# Reading mutations in a minibinder against very short patch repair endonuclease

The target is a bacterial very short patch repair endonuclease: MADVHSKETRSYNMSRIRSKDTKPELLVRKFLHKNGFRYRLHVKDMPGKPDIVLPKYKTVIFIHGCFWHGHEGCKKAALPETRREWWETKINYNNKNDVNVEALLKAAGWNIITIWQCDMKKSLLENTFNNLLENLRQIS

The starting design is a 93-residue minibinder: SEERLRAMVDDLIREMREWKKRNGDDDDDDLDEEEKRLRNQFHELFVVLEEARERLEAAGSPAALEAAAQLEQLQLELALGFNKYEAVYSYNQ

Folding the sequences together gives this model.
């Protein structure tokens, strides 16, 4: 057992070292708290490991990096010219995984809200949060 | 070499962090040339590390596996630095 970083362990470790308390994540959490929503963070037993879980509303929130999740039409999601085939394969795999995660969550009765990185920029933040609030209030 | 790859990763993380400090509250729609350069460096270096790890893991000797583990740690550091630079949360495994 010389390799403590087997493929399964390595994949798990990569998911655990991602940056926590990123600016978009903090802004969404502060908004939810200010508006009286109770939430849980980083629930590991759920498909896709949603960033935020709102059990009262049976709702998960994903905060997606536009590059990693292949946000269509977004400048931050443009495939690079260097190593393009490699990255296209990686991003396509991520997209297939996203589709599977959503299907599993929906089959379990969860509502899914996705917030893209590019929609968290300062000029769009008010609109993004208003849409989030509308979505959550319609679920109740 | 591992030492050269570590220096490249450390330099890139530092540059990304510094860029974010200068530009963090001004999310311009257009990617400037420095941001494009940093992203290109990330894209190349991430794959270089992945390919190097795969070759060492395939070689399979105790020394190769230890080197692969060092590169894995370096790749995790790079991914974390990029995620903080991009303000993204989810790095897909």
């Amino acid at each position: 057992m010389a390799d403590v970083h087997s493929k399964e362990t390595r994949s798990y470790n990569m998911s655990r070292i991602r940056s926590k308390d990123t600016k978009p994540e903090l802004l969404v959490r502060k908004f939810l708290h200010k508006n009286g929503f109770r939430y849980r963070l980083h629930v590991k037993d759920m498909p896709g490991k949603p960033d935020i879980v709102l059990p009262k509303y049976k709702t998960v929130i994903f905060i997606h990096g536009c590059f990693w999740h292949g946000h269509e039409g977004c400048k931050k999601a443009a495939l690079p010219e260097t190593r393009r085939e490699w990255w296209e394969t990686k991003i396509n795999y991520n997209n297939k995984n996203d589709v599977n995660v959503e299907a599993l969550l929906k089959a379990a009765g969860w509502n899914i809200i996705t917030i893209w990185q590019c929609d968290m920029k300062k000029s769009l933040l008010e609109n993004t949060f208003n849409n989030l609030l509308e979505n959550l209030r319609q679920i109740s | 070499s591992e030492e050269r790859l570590r220096a490249m990763v450390d330099d890139l993380i530092r540059e990304m962090r510094e860029w974010k400090k200068r530009n963090g509250d001004d999310d311009d729609d257009d990617l400037d040339e420095e941001e494009k350069r940093l992203r290109n460096q990330f894209h190349e270096l991430f794959v270089v590390l992945e390919e190097a790890r795969e070759r060492l893991e395939a070689a399979g000797s105790p020394a190769a596996l230890e080197a692969a583990a060092q590169l894995e740690q370096l790749q995790l550091e790079l991914a974390l630095g990029f995620n903080k630079y991009e303000a993204v949360y989810s790095y897909n495994q």

The site centres on the target's Phe67, Trp68, Trp86 and Trp87. Beside these aromatic rings runs a target loop carrying Lys75, Lys76, Pro80, Glu81, Thr82 and Arg83. The binder lays its second helix along this surface, while its third helix reaches toward the target's N-terminal region.

All structures and binding outcomes here come from computational prediction, and none has been measured. Each trial mutates the parent sequence, meaning the best design so far, and is compared with it.

## 1. Phe46→Ala/Glu86→Gln

What happens when Phe46→Ala in the second helix is paired with Glu86→Gln in the third? The predicted effect is negative. The binder's Phe46 rests against the target's Trp68, Trp86 and Trp87, whereas alanine reaches only Trp87. Binder position 86 also loses its backbone hydrogen bond to the target's Gln117. Removing a ring from an aromatic cluster is the likely cost, although the mutations are not tested separately.

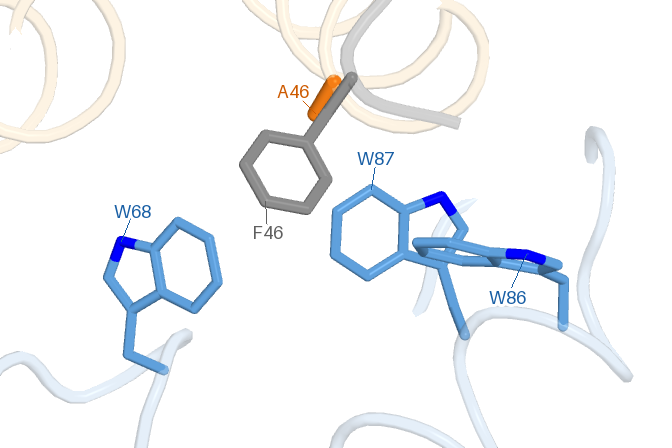
Phe46→Ala, with the old side chain in gray, the new one in orange and the target's Trp68, Trp86 and Trp87 in blue. Each close-up shows one of several predicted models, with close polar atoms joined by dashes; the text goes by what most predictions agree on, which may be fewer bonds.

## 2. Phe46→Met/Leu76→Phe

How does the binder fare with Phe46→Met/Leu76→Phe, which removes a ring from the second helix and adds one to the third? It underperforms severely in silico, and no reliable bound arrangement emerges. Flexible methionine may be a poor substitute for a flat ring among the target's tryptophans. Alternatively, phenylalanine may crowd binder position 76, where leucine has no consistent partner.

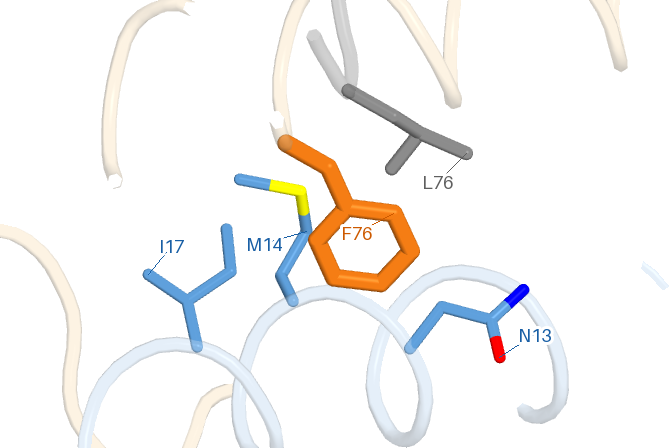
Leu76→Phe, shown with the target's Asn13, Met14 and Ile17.

## 3. Leu80→Ser

What does a small polar side chain do in the third helix, as in Leu80→Ser? It is predicted to be harmless, but offers no gain and is not kept. The binder's Leu80 touches the target's Arg18 and Ser19, and serine gives up those contacts as the binder shifts. This packing seems to contribute little.

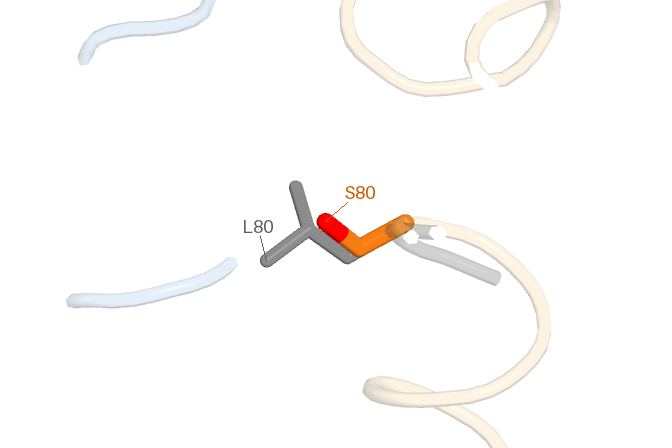
Leu80→Ser, with the old binder overlaid on the new pose and no target residue near enough to draw.

## 4. Asp25→Asn/Arg39→Pro

What follows from Asp25→Asn in a loop and Arg39→Pro in the second helix? The predicted effect is strongly negative, and the binder can no longer be placed with confidence. In the parent sequence, Asp25 only grazes the target's Lys23 and Lys122, while Arg39 sits near the target's similarly charged Lys76. Proline removes that repulsion, but it lacks the backbone amide hydrogen that a helix relies on. A distorted binding helix is therefore the likeliest explanation.

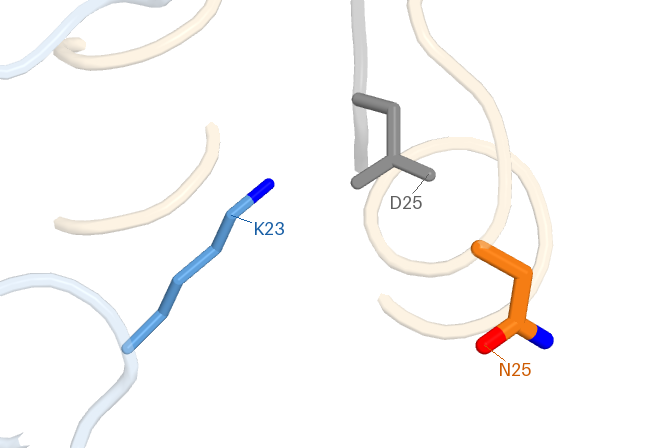
Asp25→Asn near the target's Lys23, with the variant overlaid on the earlier pose.

## 5. Phe42→His/Tyr89→Gln

How does exchanging aromatic residues for more polar ones, through Phe42→His/Tyr89→Gln, affect the design? The pair is predicted to be harmful. Phe42, in the binder's second helix, leans on the target's Trp87, and histidine keeps no stable contact there. Binder loop position 89 has no regular partner before or after, so suspicion falls mainly on the lost hydrophobic packing at 42.

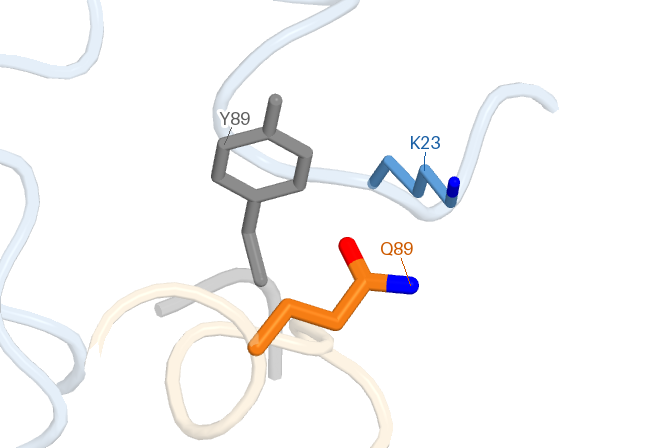
Tyr89→Gln near the target's Lys23, with the old binder overlaid on the new pose.

## 6. Asn40→Glu

What comes of Asn40→Glu, which puts a longer, acidic side chain on the second helix? This variant outperforms the parent sequence in silico and replaces it. Asparagine only brushes the target's Thr82. Glutamate lies against the target's Pro80 and Glu81 and hydrogen-bonds to the backbone of Glu81 and Thr82. Backbone amides are good partners for a carboxylate, and here they appear to outweigh the nearby negative charge of Glu81.

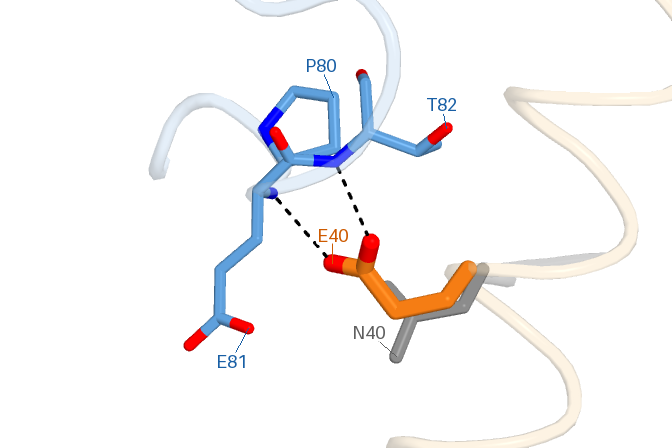
Asn40→Glu beside the target's Pro80, Glu81 and Thr82.

## 7. Glu40→Asp/Glu77→Gln

Do the conservative mutations Glu40→Asp/Glu77→Gln make a difference? Yes, the predicted effect is negative. Aspartate keeps the charge but is one methylene shorter, and it loses the hydrogen bonds and packing on the target loop, scarcely reaching Thr82. In the binder's third helix, position 77 loses only a faint contact with the target's Ile17. Since asparagine also falls short at binder position 40, reach probably matters there.

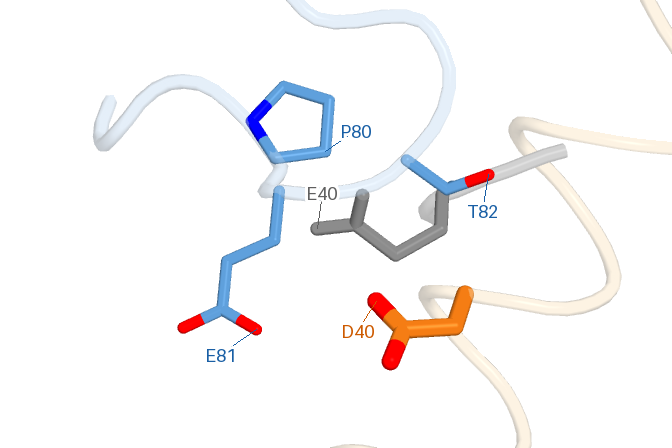
Glu40→Asp beside the target's Pro80, Glu81 and Thr82.

## 8. Val47→Asp

What if Val47→Asp adds another acid to the second helix? It is predicted to be very harmful, leaving no trustworthy model of the complex. The binder's Val47 nestles among the target's Arg83, Trp86 and Trp87. Although arginine could offer a salt bridge, aspartate would have to shed water to sit against the tryptophans. That penalty, together with lost hydrophobic packing, plausibly explains the result.

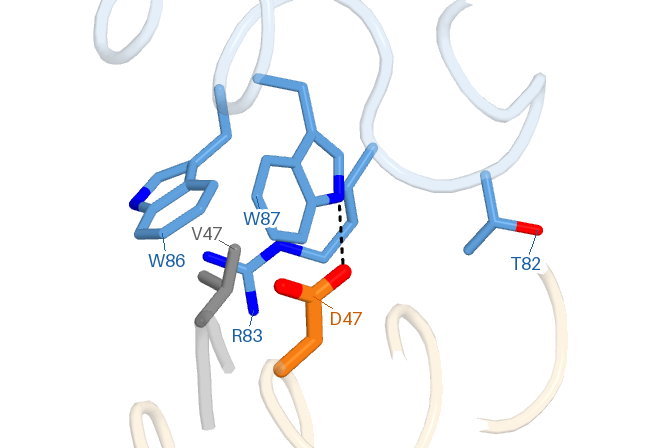
Val47→Asp among the target's Thr82, Arg83, Trp86 and Trp87.

## 9. Glu66→Arg/Leu80→Phe

How does the design respond to Glu66→Arg/Leu80→Phe in the third helix? The predicted effect is neutral, so the parent sequence stays. Binder position 66 has no lasting contact with either charge. At binder position 80, leucine now touches the target's Ile17, while phenylalanine meets Ser19 instead. Taken with the earlier serine, this suggests a position that tolerates very different sizes.

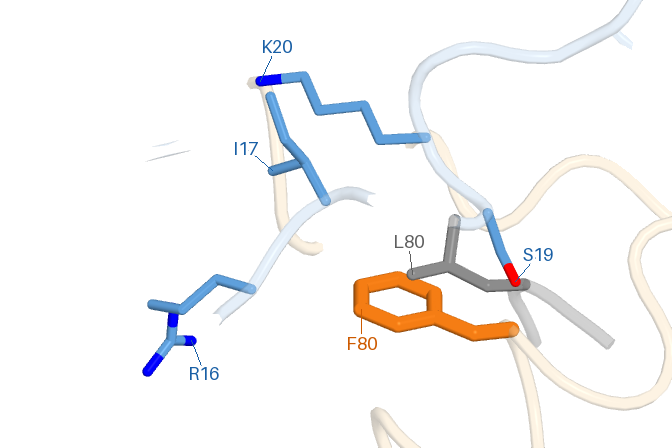
Leu80→Phe with the target's Arg16, Ile17, Ser19 and Lys20.

## 10. Glu51→Asp

What does shortening a second-helix acid through Glu51→Asp do? The variant underperforms in silico. Both acids form a salt bridge with the target's Arg83, but the binder shifts, and its Glu40, Leu76 and Ser90 lose packing against the target's Pro80, Ile17 and Trp68, respectively. The shorter side chain may preserve its bridge at the expense of the fit elsewhere.

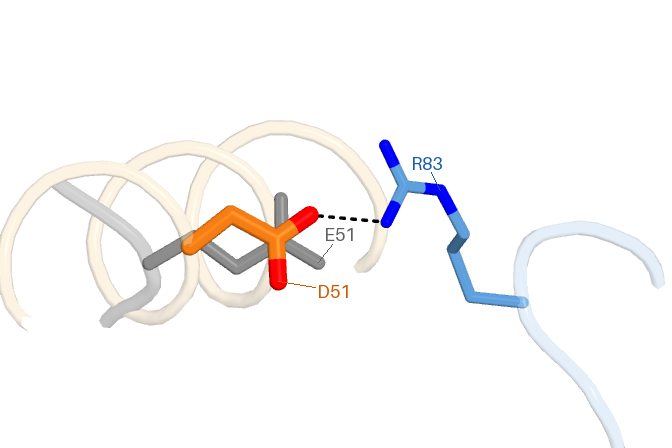
Glu51→Asp next to the target's Arg83.

## 11. Ser90→Asp

Does Ser90→Asp, in the binder's C-terminal loop, alter the outcome? Predicted binding is about the same, and the mutation is not carried forward. Serine touches the target's Trp68 and His69 and hydrogen-bonds to the latter. Aspartate retains only the Trp68 contact, which suggests that this hydrogen bond is dispensable.

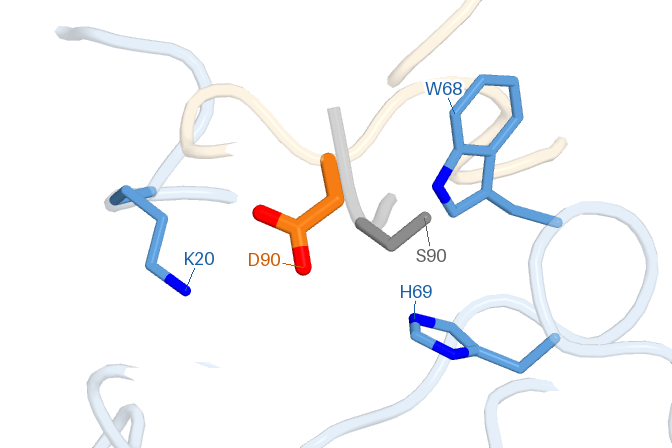
Ser90→Asp with the target's Lys20, Trp68 and His69.

## 12. Val48→Trp

What happens when Val48→Trp places a large ring on the second helix? The predicted effect is negative. Valine lies just within reach of the target's Arg83, while tryptophan finds no stable partner. The binder moves, and its Glu44 loses both its packing and its salt bridge with that arginine. The added bulk seems to disturb a useful neighbouring interaction.

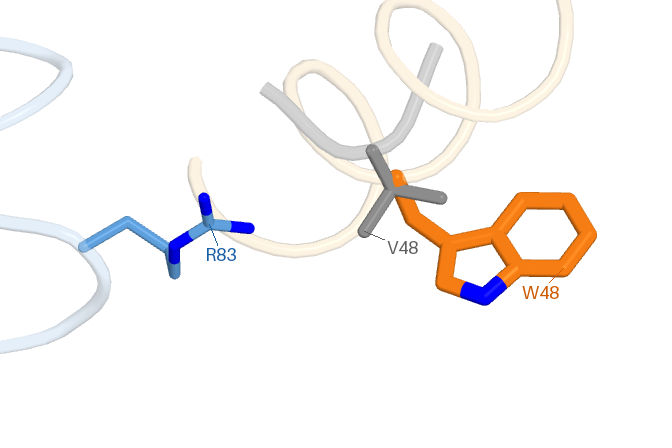
Val48→Trp next to the target's Arg83.

## 13. His43→Ala/Glu50→Asp

What results from trimming the second helix with His43→Ala/Glu50→Asp? The predicted effect is positive, and both mutations join the parent sequence. Alanine gives up histidine's contact with the target's Phe67 but still meets Pro80 and Trp87, keeping the backbone hydrogen bond to Trp87. The binder's Asp50 rests on the target's Trp86, as glutamate does.

As the binder resettles, its Asp29 and Glu35 gain salt bridges to the target's Lys121 and Lys76, and its Arg39 hydrogen-bonds to the backbone of that Lys76. Some contacts go, including that of binder Ser90 with target Trp68. Smaller side chains may let the helix seat better, though neither mutation can be credited alone.

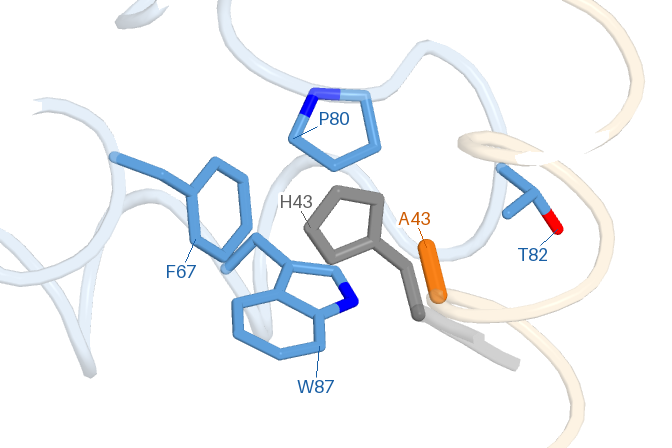
His43→Ala among the target's Phe67, Pro80, Thr82 and Trp87.

## 14. Glu33→Pro/Ser90→Asp

How does the new parent sequence take Glu33→Pro/Ser90→Asp? The pair is predicted to be harmless, without earning a place. Neither position holds on to the target before or after, and the binder's acidic loop merely trades contacts with the target's Lys75 and Lys121. Binder position 33 lies near the start of the second helix, where proline is generally easier to accommodate than farther in, at 39.

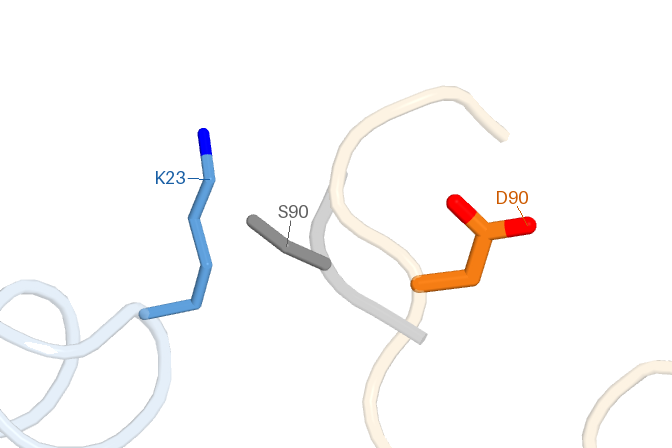
Ser90→Asp near the target's Lys23.

## 15. Ser90→Asp/Tyr91→Trp

What about neighbouring mutations in the binder's tail, Ser90→Asp/Tyr91→Trp? The variant performs on a par with the parent sequence in silico and is set aside. Tryptophan reaches the target's Thr22, whereas tyrosine has no settled contact, and binder position 90 remains free. The new packing evidently adds little in this pairing.

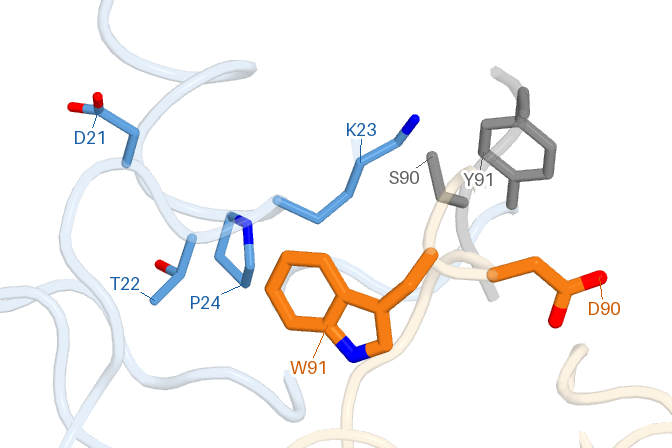
Ser90→Asp/Tyr91→Trp with the target's Asp21, Thr22, Lys23 and Pro24, the old binder overlaid on the new pose.

## 16. Ser90→Asp

What does Ser90→Asp do by itself in this parent sequence? Its predicted effect is neutral, and it is not adopted. Serine no longer has a regular partner, and aspartate only skims the target's Thr22. The binder appears indifferent to this mutation in both backgrounds.

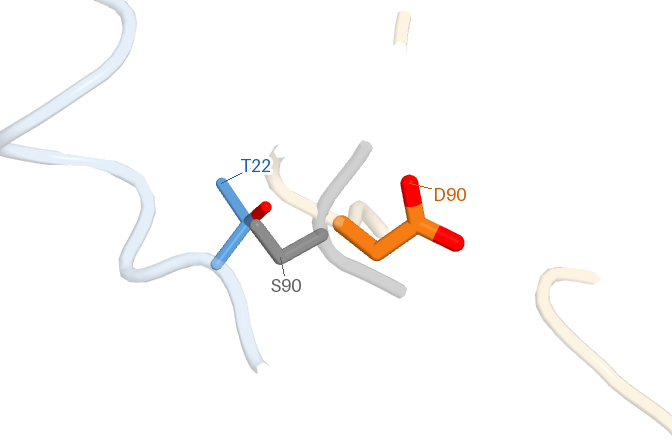
Ser90→Asp near the target's Thr22, with the old binder overlaid on the new pose.

## 17. Tyr91→Trp

And how does Tyr91→Trp fare alone? Predicted binding hardly changes, so tyrosine stays. The larger ring lies against the target's Thr22 and Lys23, but a contact made by a potentially mobile tail may be worth little. These single mutations also argue against a gain and a loss cancelling in trial 15.

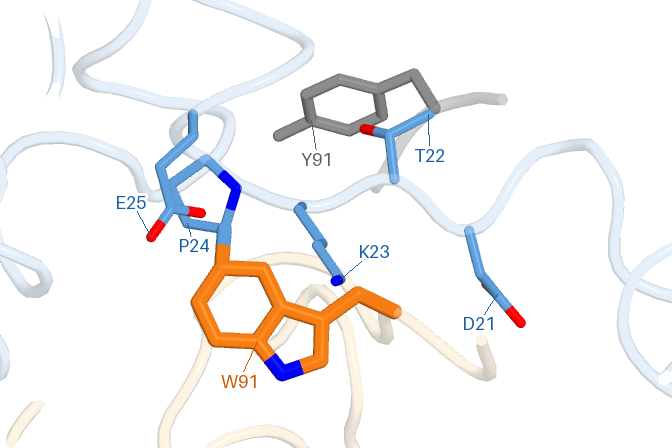
Tyr91→Trp with the target's Asp21, Thr22, Lys23, Pro24 and Glu25, the old binder overlaid on the new pose.

## 18. Leu31→Glu/Glu57→Arg

What follows from changing charges with Leu31→Glu in the acidic loop and Glu57→Arg in the second helix? The predicted effect is negligible, and neither is kept. Binder position 31 loses glancing contacts with the target's Lys75 and Lys76, while 57 stays unengaged. The binder's Glu35 loses its bridge to target Lys76, but its Arg39 gains a hydrogen bond to the backbone of target Ala78, perhaps compensating.

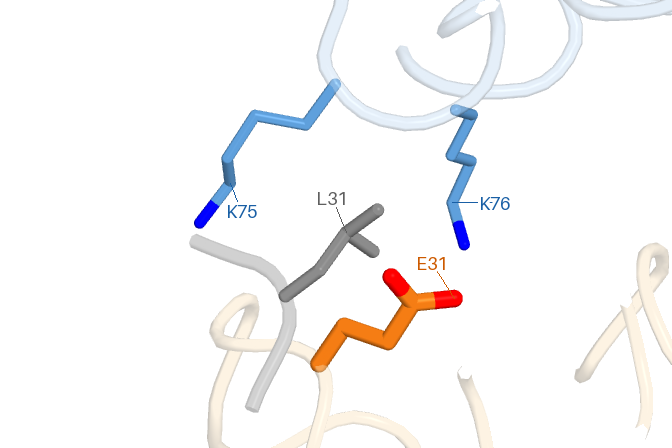
Leu31→Glu near the target's Lys75 and Lys76.

## 19. Val48→Thr

Does introducing a hydroxyl through Val48→Thr matter? It is predicted to be harmless but no better, leaving the parent sequence in place. Threonine turns valine's marginal contact with the target's Arg83 into a hydrogen bond, which may simply replace one to water. Unlike tryptophan, it is about the size of valine, which probably explains why it is tolerated.

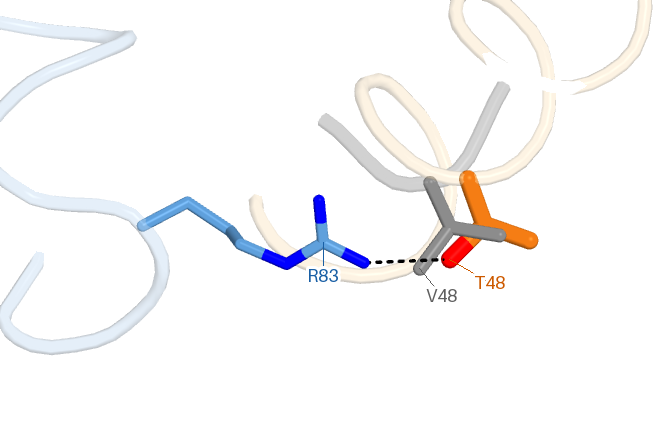
Val48→Thr next to the target's Arg83.

## What the predictions favor

The best design overall has this sequence: SEERLRAMVDDLIREMREWKKRNGDDDDDDLDEEEKRLREQFAELFVVLDEARERLEAAGSPAALEAAAQLEQLQLELALGFNKYEAVYSYNQ

It carries Asn40→Glu/His43→Ala/Glu50→Asp, far outperforms the starting design in silico, and has a confidently predicted interface.

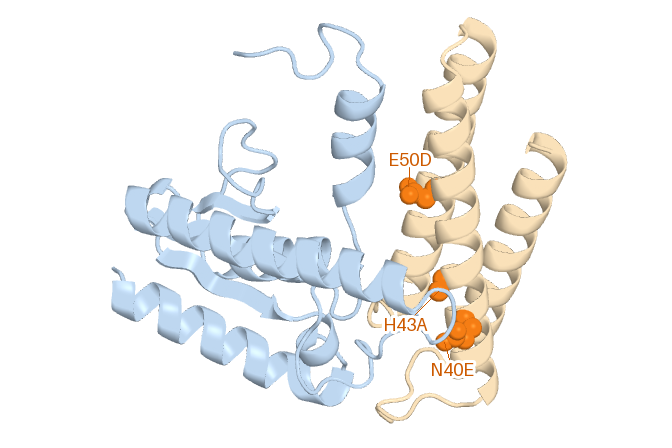
The final complex, with the target in pale blue, the binder in pale orange and the side chains that differ from the start as orange spheres.

The predictions favor an unbroken helix that presents a hydrophobic face to the target's Phe67, Trp68, Trp86 and Trp87. In the binder, this means aromatic rings at 42 and 46 and a compact nonpolar residue at 47, with Ala79 and Phe82 adding contacts from the third helix. Alanine at 43 and aspartate at 50 are favored as a pair.

Around that core, the predictions favor acids with enough reach. The binder's Glu40 meets the target backbone at Glu81 and Thr82, and its Glu44 and Glu51 pair with the target's Arg83. Further acids at binder positions 29, 30 and 35 face the target's lysines.

The binder mutations to avoid are aspartate at 47, a shorter acid at 51 and a bulky ring at 48. Paired trials also caution against shortening Glu40, replacing Phe42 or Phe46, and putting proline at 39. Mutations tried at 80, 90 and 91 leave predicted binding much the same even as contacts come and go, so the fit of the second helix deserves attention first.